# Designing a nanobody against an ABM domain-containing protein

Target, an ABM domain-containing protein from leotiomyceta: MASLHITWHFAPEHVPTFYEALRPLHEKLVQEKECLYFNVYDIMQQPGVVRLVEIWDCDMKWMAEVQSKKDYYAPFFEATKKISLQPQNIEFMKGVGEFRFMRL

Starting nanobody, numbered sequentially: QVQLVESGGGLVQPGGSLRLSCAASRSISSFYEVGWYRQAPGKERESVASHNYDGTTNYADSVKGRFTISRDNAKNTVYLQMNSLKPEDTAVYYCTTEQFFPRERSWGQGTQVTVSS

Computed backbone of the complex, before any changes:
Amino acid sequence: MASLHITWHFAPEHVPTFYEALRPLHEKLVQEKECLYFNVYDIMQQPGVVRLVEIWDCDMKWMAEVQSKKDYYAPFFEATKKISLQPQNIEFMKGVGEFRFMRL
Amino acid sequence: QVQLVESGGGLVQPGGSLRLSCAASRSISSFYEVGWYRQAPGKERESVASHNYDGTTNYADSVKGRFTISRDNAKNTVYLQMNSLKPEDTAVYYCTTEQFFPRERSWGQGTQVTVSS
Repeated sequence: MASLHITWHFAPEHVPTFYEALRPLHEKLVQEKECLYFNVYDIMQQPGVVRLVEIWDCDMKWMAEVQSKKDYYAPFFEATKKISLQPQNIEFMKGVGEFRFMRL
Repeated sequence: QVQLVESGGGLVQPGGSLRLSCAASRSISSFYEVGWYRQAPGKERESVASHNYDGTTNYADSVKGRFTISRDNAKNTVYLQMNSLKPEDTAVYYCTTEQFFPRERSWGQGTQVTVSS
């Protein structure tokens, strides 16, 4: 599984603009059958900091060669770049399977 | 968006060694690829070495066994150790990175390496 966090830093008044840009991307991503989890968080201790969490039923090679090349990413990332106070931070993560749990 | 600055180039005799460094303006540890290209006079820019997101490395056949790419994530720096240099290795060497989202490549300004007696 490919798991990632993306973190942005915005002026707090720009967070609604981020959500408007995210909406079309979210609509596309939830249609991808490999997308297992997608959620967006405001970081409560850091106003204006937003984190996206994704979990995908694919390996990193498929993510790199197929999913990352989808054309619907560019409008979103261009929009977020215009309002970001610093470059976005992306973290790819390996799940520790012993501790994995989700209540459905 | 990431700025890349190469250093460590210069003039060296055949059989000598150089170590190139590439300082990145921010963390590149999660990028799809970091690497080195080179361009000799009158030739196309060619890939020399790459270090992928999964830790694998790739080398051009002409440098395999002589060149080593490495990275120091704490310093946001990529290295190219060049041993047993040949006149054919004379080129401008460019540091490069490719991010995941969107897939975009960035280039440094380049550093000259000249191998001559």

All structures and binding effects here are computed predictions, not experimental measurements.

## The target's helical face

What does F100Y do in CDR3, where binder Phe100 rests against target Met60, Ala64 and Phe92?

Result: The variant is predicted to bind more weakly, so the starting design remains the current lead. Tyr100 cannot be placed reliably, leaving the cause unclear.

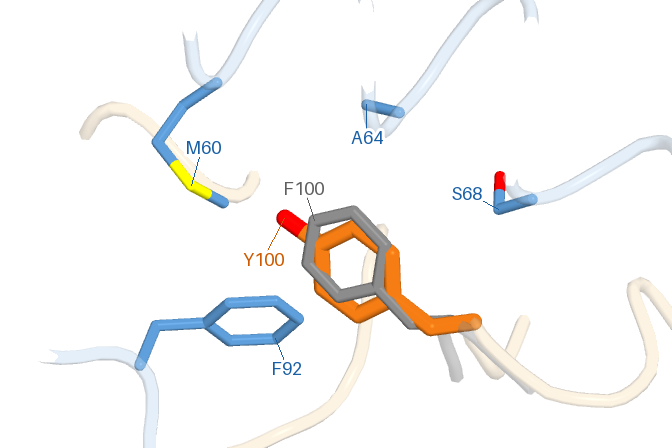
F100Y beside target Met60, Ala64 and Phe92, with the old side chain gray, the new orange and target residues blue. These views use one predicted model apiece and draw its polar contacts as dashes; the text goes by what most predictions agree on, which may be fewer bonds.

What about Y53V in CDR2, where Tyr53 touches target Met60 and Ala64?

Result: Predicted to bind more tightly, this becomes the current lead. Val53 meets target Phe92, which binder Phe101 releases. Binder Ser30 gains a hydrogen bond to target Asn89, and binder Tyr32 reaches target Met60. The smaller side chain may let neighbouring loops resettle.

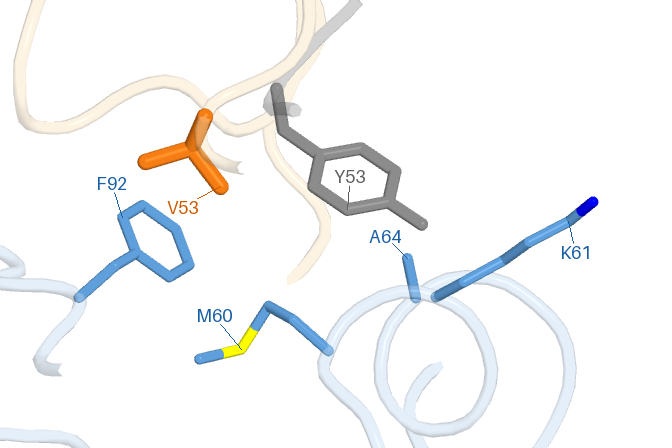
Y53V near target Met60, Ala64 and Phe92.

## The target's strand and nearby aromatics

How does S29F+Q99E fare, when CDR1's Ser29 only grazes target Ile90 and Phe92, and CDR3's Gln99 has no lasting contact?

Result: It is predicted to bind far more weakly. Phe29 brushes target Glu91, and Glu99 finds no steady partner. Binder Ser30 loses its hydrogen bonds, and binder Arg103 stops packing against target Ser68. Either edit could be disturbing the loops.

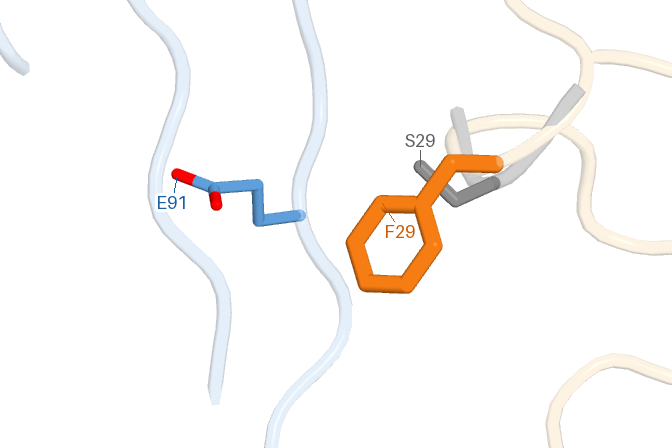
S29F beside target Glu91.

In CDR1, Ser30 hydrogen-bonds to target Asn89 and the Ile90 backbone, while binder Phe31 skims target Phe92. What follows from S30Y+F31H?

Result: This pair is predicted to bind far more weakly. Tyr30 lies against Asn89 and Ile90 without those bonds, and His31 makes no stable contact. Packing may be a poor substitute for hydrogen bonding here, though neither edit is isolated.

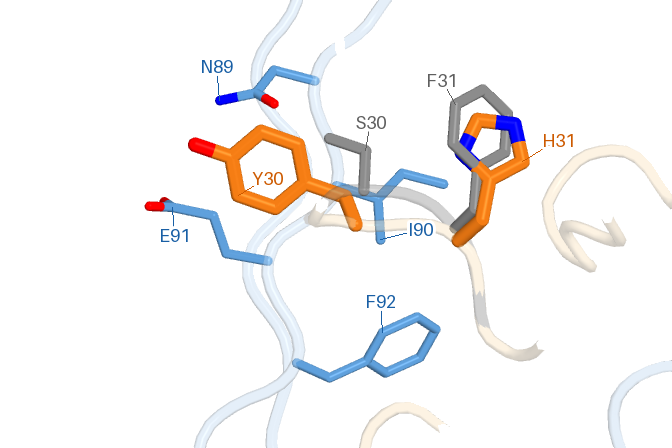
S30Y+F31H near target Asn89, Ile90 and Phe92.

Binder Phe100 now touches target Ala64 and Ser68. Binder Phe101 nestles among target Leu4, Met63, Ser68, Tyr73 and Phe77, its backbone hydrogen-bonded to Gln88. What does F100V+F101S do?

Result: The nanobody is predicted to bind far more weakly. Val100 contacts target Ala64 and Phe92, while Ser101 keeps only Phe77 and the backbone bond. Binder Arg103 also loses its hydrogen bond to Ser68. Emptying Phe101's largely hydrophobic pocket is a plausible cause, although Val100 may contribute.

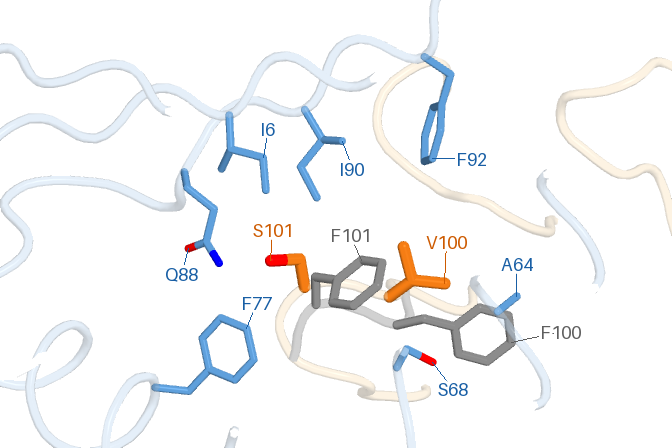
F100V+F101S among target Ala64, Phe77, Gln88 and Phe92.

How does S30D affect the binder position that hydrogen-bonds to target Asn89 and the Ile90 backbone?

Result: With aspartate, the design is predicted to bind more weakly. Only the Asn89 bond survives. A charged carboxylate is costly to strip of water, and the remaining bond may not repay that cost.

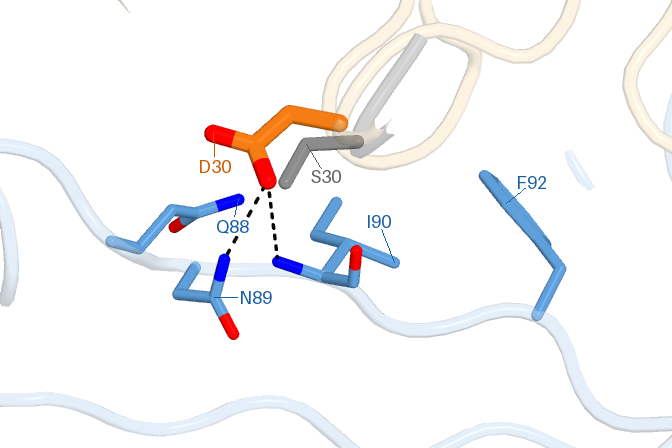
S30D beside target Asn89 and Ile90.

## Around target Ala64

Binder Tyr32 lies on target Met60 and Ala64, and binder Phe100 on target Ala64 and Ser68. What happens with Y32F+F100I?

Result: The variant is predicted to bind more tightly and becomes the current lead. Phe32 keeps the same partners, while Ile100 touches Ala64 and target Phe92. Dropping a hydroxyl and adding a branched aliphatic chain may both suit this nonpolar patch; their effects cannot be separated.

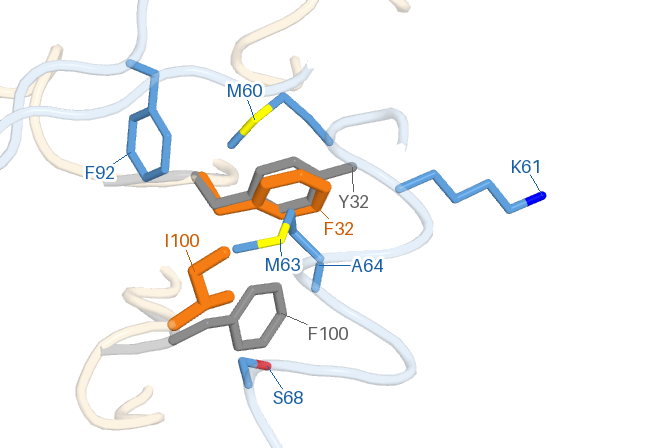
Y32F+F100I near target Met60, Ala64, Ser68 and Phe92.

What does I100E do to the binder's contact with target Ala64 and Phe92?

Result: It is predicted to bind far more weakly. Glu100 keeps Ala64 and hydrogen-bonds to target Ser68, but leaves Phe92. The new bond probably cannot offset placing a charge in hydrophobic surroundings.

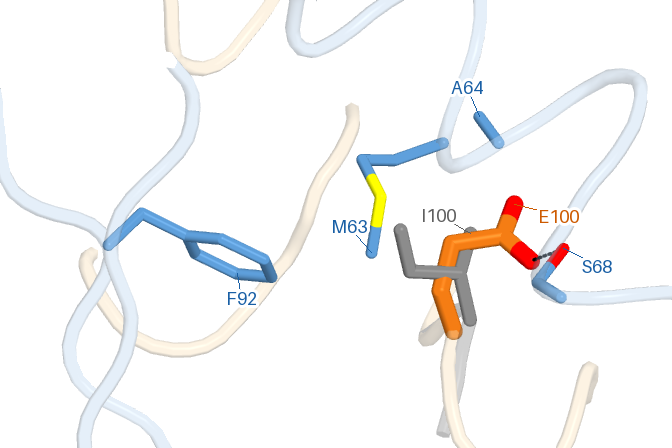
I100E beside target Ala64, Ser68 and Phe92.

And I100L, which reshapes the same binder side chain against target Ala64 and Phe92?

Result: Predicted binding is about unchanged, and Ile100 stays. Leu100 touches target Ala64 and Ser68, while binder Val53 gains target Met60. Aliphatic bulk may matter more than reaching Phe92 itself.

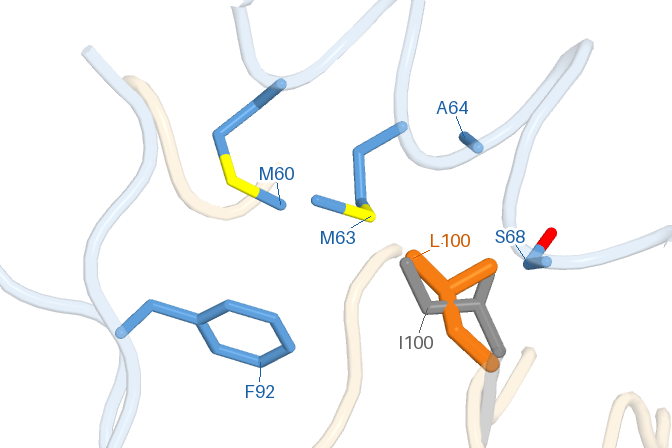
I100L near target Met60, Ala64, Ser68 and Phe92.

CDR3's Arg103 hydrogen-bonds to the target's Ala64 backbone and leans on Ser68 and the likewise positive Lys69. What does R103K change?

Result: The variant is predicted to bind about as tightly and is not kept. Lys103 retains only the Lys69 contact, suggesting that arginine's extra interactions bring little net benefit.

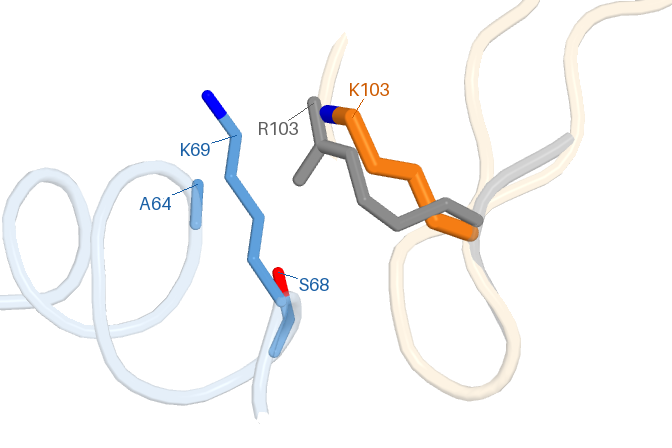
R103K beside target Ala64, Ser68 and Lys69.

What of T56S+R103K, combining that edit with one at CDR2's Thr56, which has no regular target partner?

Result: Modelled binding is again similar, so the current lead stands. Lys103 touches target Lys69, and Ser56 remains unengaged, probably explaining why it adds nothing.

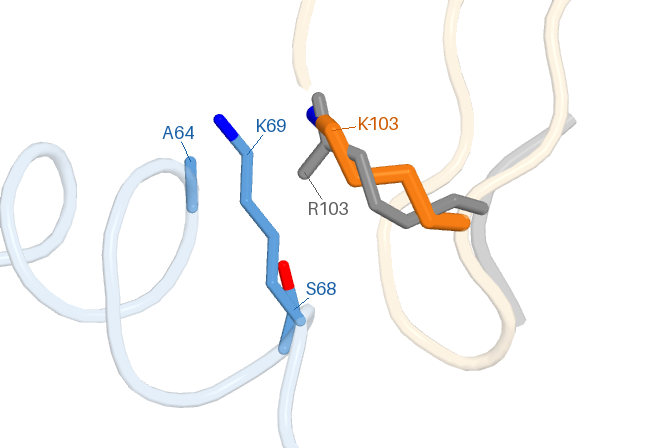
The R103K edit of T56S+R103K, near target Ala64, Ser68 and Lys69.

## Across the target's strand and helices

Binder Ser30 hydrogen-bonds to target Asn89 and Ile90, also packing against the latter, and binder Val53 touches target Phe92. How does S30N+V53F compare?

Result: It is predicted to bind about equally well and is not carried forward. Asn30 keeps the Asn89 bond and Ile90 packing but lacks the backbone bond. Phe53 spans target Met60 and Phe92. Added packing may balance the lost bond, or both edits may be neutral.

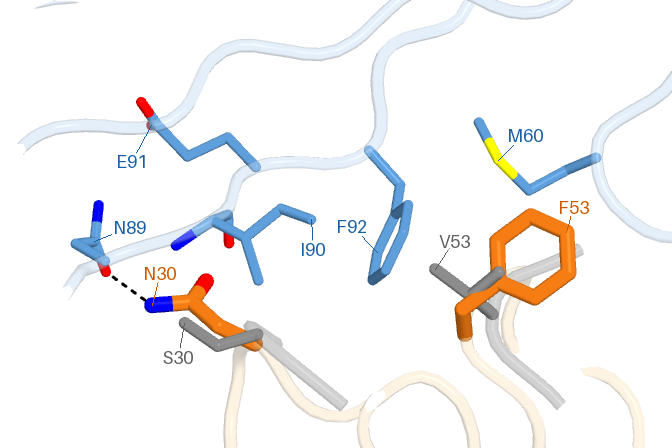
S30N+V53F near target Met60, Asn89, Ile90 and Phe92.

What does F31L+F32A do, given that binder Phe31 grazes target Phe92 and binder Phe32 covers target Met60 and Ala64?

Result: This variant is predicted to bind more weakly. Leu31 still grazes Phe92, but Ala32 loses steady contact and binder Ser30 loses its hydrogen bonds. Bulk at 32 may help position CDR1, though Leu31 could share responsibility.

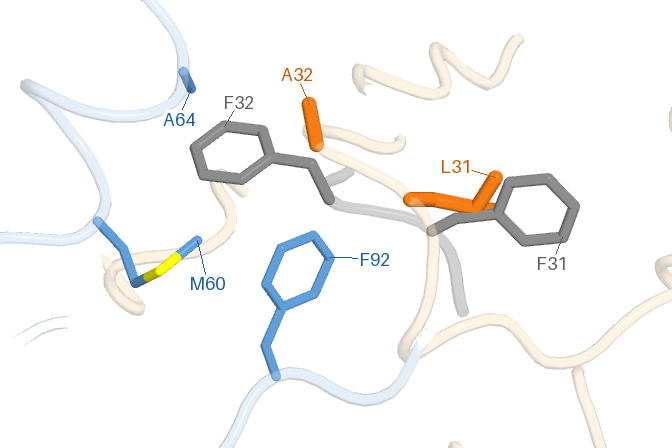
F31L+F32A beside target Met60, Ala64 and Phe92.

What if F32I instead replaces the binder ring lying on target Met60 and Ala64?

Result: Predicted affinity hardly changes, and Phe32 stays. Ile32 touches target Ala64 and Phe92, while binder Val53 picks up Met60. A sizeable hydrophobic group apparently serves without being aromatic.

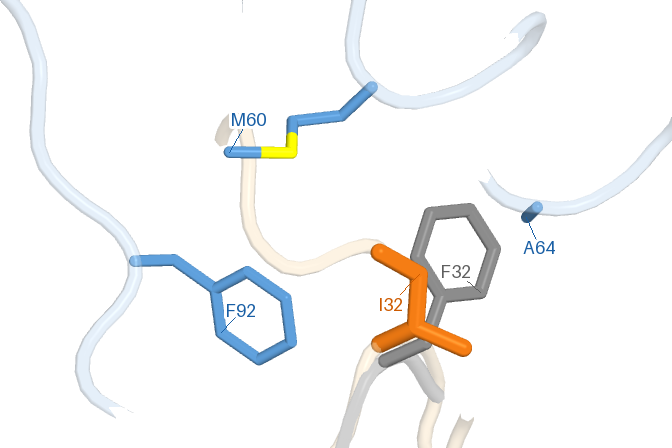
F32I near target Met60, Ala64 and Phe92.

How does S30M+I100Y fare, replacing the binder serine bonded to target Asn89 and Ile90 and the isoleucine against target Ala64 and Phe92?

Result: The combination is predicted to bind far more weakly. Met30 merely skims target Gln88, Ile90 and Phe92, and Tyr100 sits on target Ala64 and Ser68. The lost hydrogen bonds and the bulky, more polar tyrosine may both be costly.

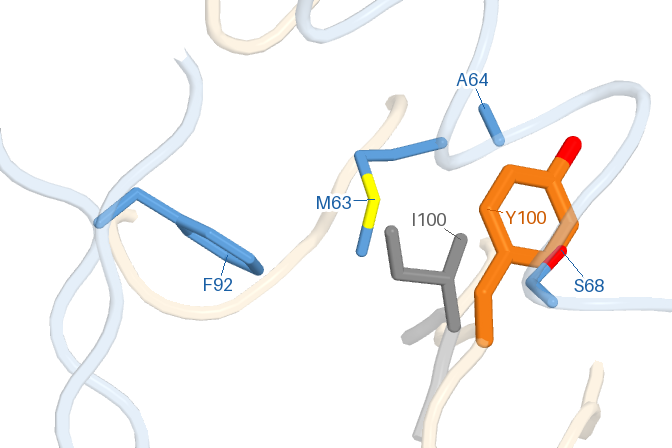
I100Y beside target Ala64, Ser68 and Phe92.

Binder Ser27 lightly touches target Asn89, and CDR3's Pro102 rests on target Phe77. What comes of S27T+P102M?

Result: It is predicted to bind more weakly. Both positions keep their partners, but binder Phe101 loses its backbone bond to target Gln88, and binder Arg103 its packing on target Ser68. Proline's rigidity may hold CDR3 in shape, although Thr27 cannot be excluded.

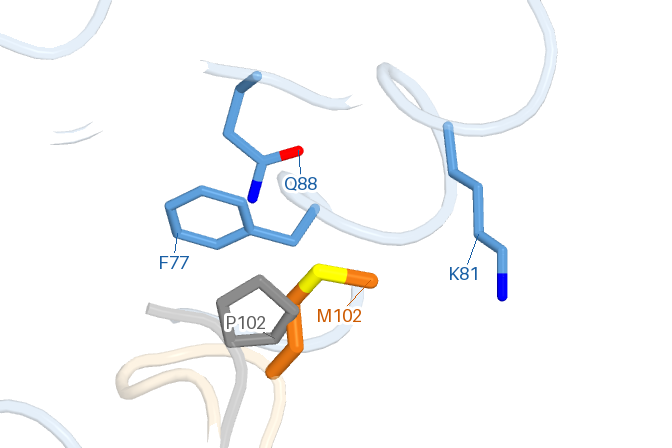
P102M near target Phe77, Lys81 and Gln88.

What about S29T+S30N, where binder Ser29 brushes target Ile90 and Phe92, and binder Ser30 hydrogen-bonds to target Asn89 and Ile90?

Result: This variant is predicted to bind more tightly and takes over as the current lead. Thr29 remains peripheral, Asn30 preserves the hydrogen bonds, and binder Phe32 gains target Lys61. CDR1 may sit more favourably, but the contacts do not clearly explain the gain or single out either edit.

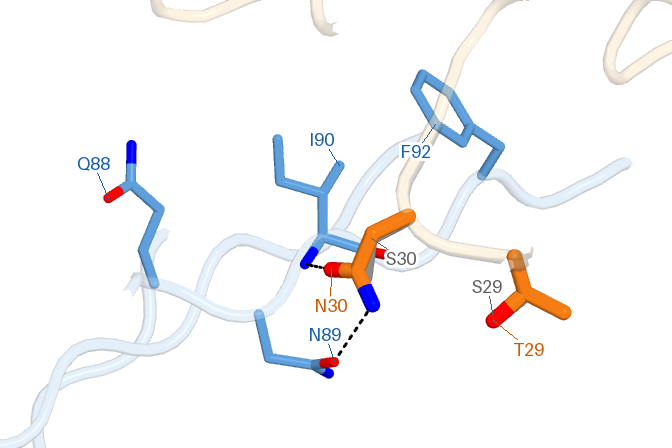
S29T+S30N beside target Asn89, Ile90 and Phe92.

Binder Phe32 now touches target Met60, Lys61 and Ala64, and binder Ile100 meets target Ala64 and Phe92. What happens when F32Y+I100F restores their original residues?

Result: The reversal is predicted to bind more weakly. Tyr32 keeps the same partners, and Phe100 even adds target Met63 and Ser68. More contacts evidently need not mean a better fit, and these do not explain the loss.

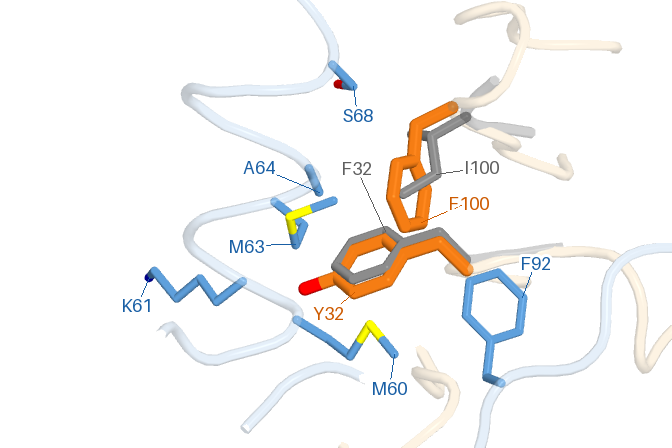
F32Y+I100F among target Met60, Lys61, Met63, Ala64, Ser68 and Phe92.

What does I100A do, shortening the binder side chain against target Ala64 and Phe92?

Result: With alanine, the nanobody is predicted to bind far more weakly. Ala100 keeps only Phe92, binder Phe32 shifts its contacts toward target Met63 and Ser68, and binder Asn30 loses its bond to target Asn89. A methyl group probably leaves this space underfilled.

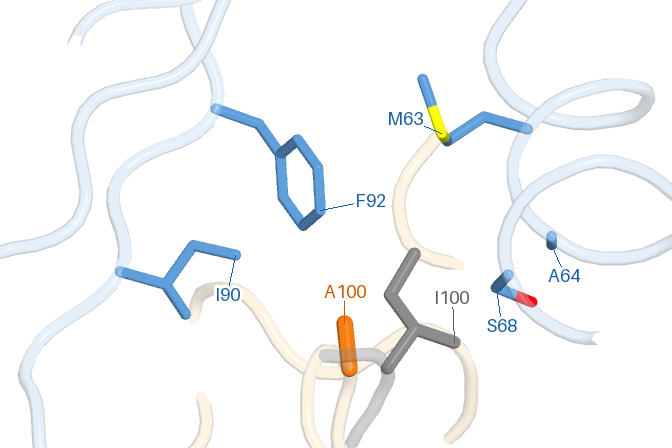
I100A near target Met63, Ala64, Ser68 and Phe92.

## The whole interface

The best design carries S29T+S30N+Y32F+Y53V+F100I. It is predicted to bind far more tightly than the starting nanobody, with moderate confidence in the modelled interface.

Its sequence: QVQLVESGGGLVQPGGSLRLSCAASRSITNFFEVGWYRQAPGKERESVASHNVDGTTNYADSVKGRFTISRDNAKNTVYLQMNSLKPEDTAVYYCTTEQIFPRERSWGQGTQVTVSS

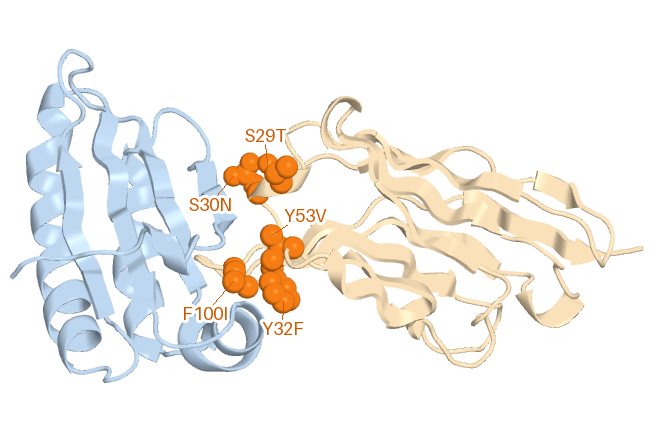
The final complex, with the target pale blue, the binder pale orange and side chains that differ from the start as orange spheres.

The predictions favor hydrophobic cover over target Met60, Ala64 and Phe92. Binder position 100 does best with isoleucine or leucine, and position 32 with phenylalanine or isoleucine. Valine is preferred to tyrosine at 53, where phenylalanine is also tolerated alongside S30N.

Along target Asn89 and Ile90, they favor a small, neutral hydrogen-bonding residue at binder position 30: serine, or better, asparagine paired with Thr29. In CDR3, paired edits suggest keeping Phe101 against target Tyr73 and Phe77, with binder Pro102 beside it, while position 103 accepts arginine or lysine.

On the binder, the predictions argue against negative charge at 30 or 100, and against alanine or tyrosine at 100. Less certainly, because these edits come in pairs, they also disfavor bulky residues at 30, very small ones at 32 or 101, and S29F+Q99E.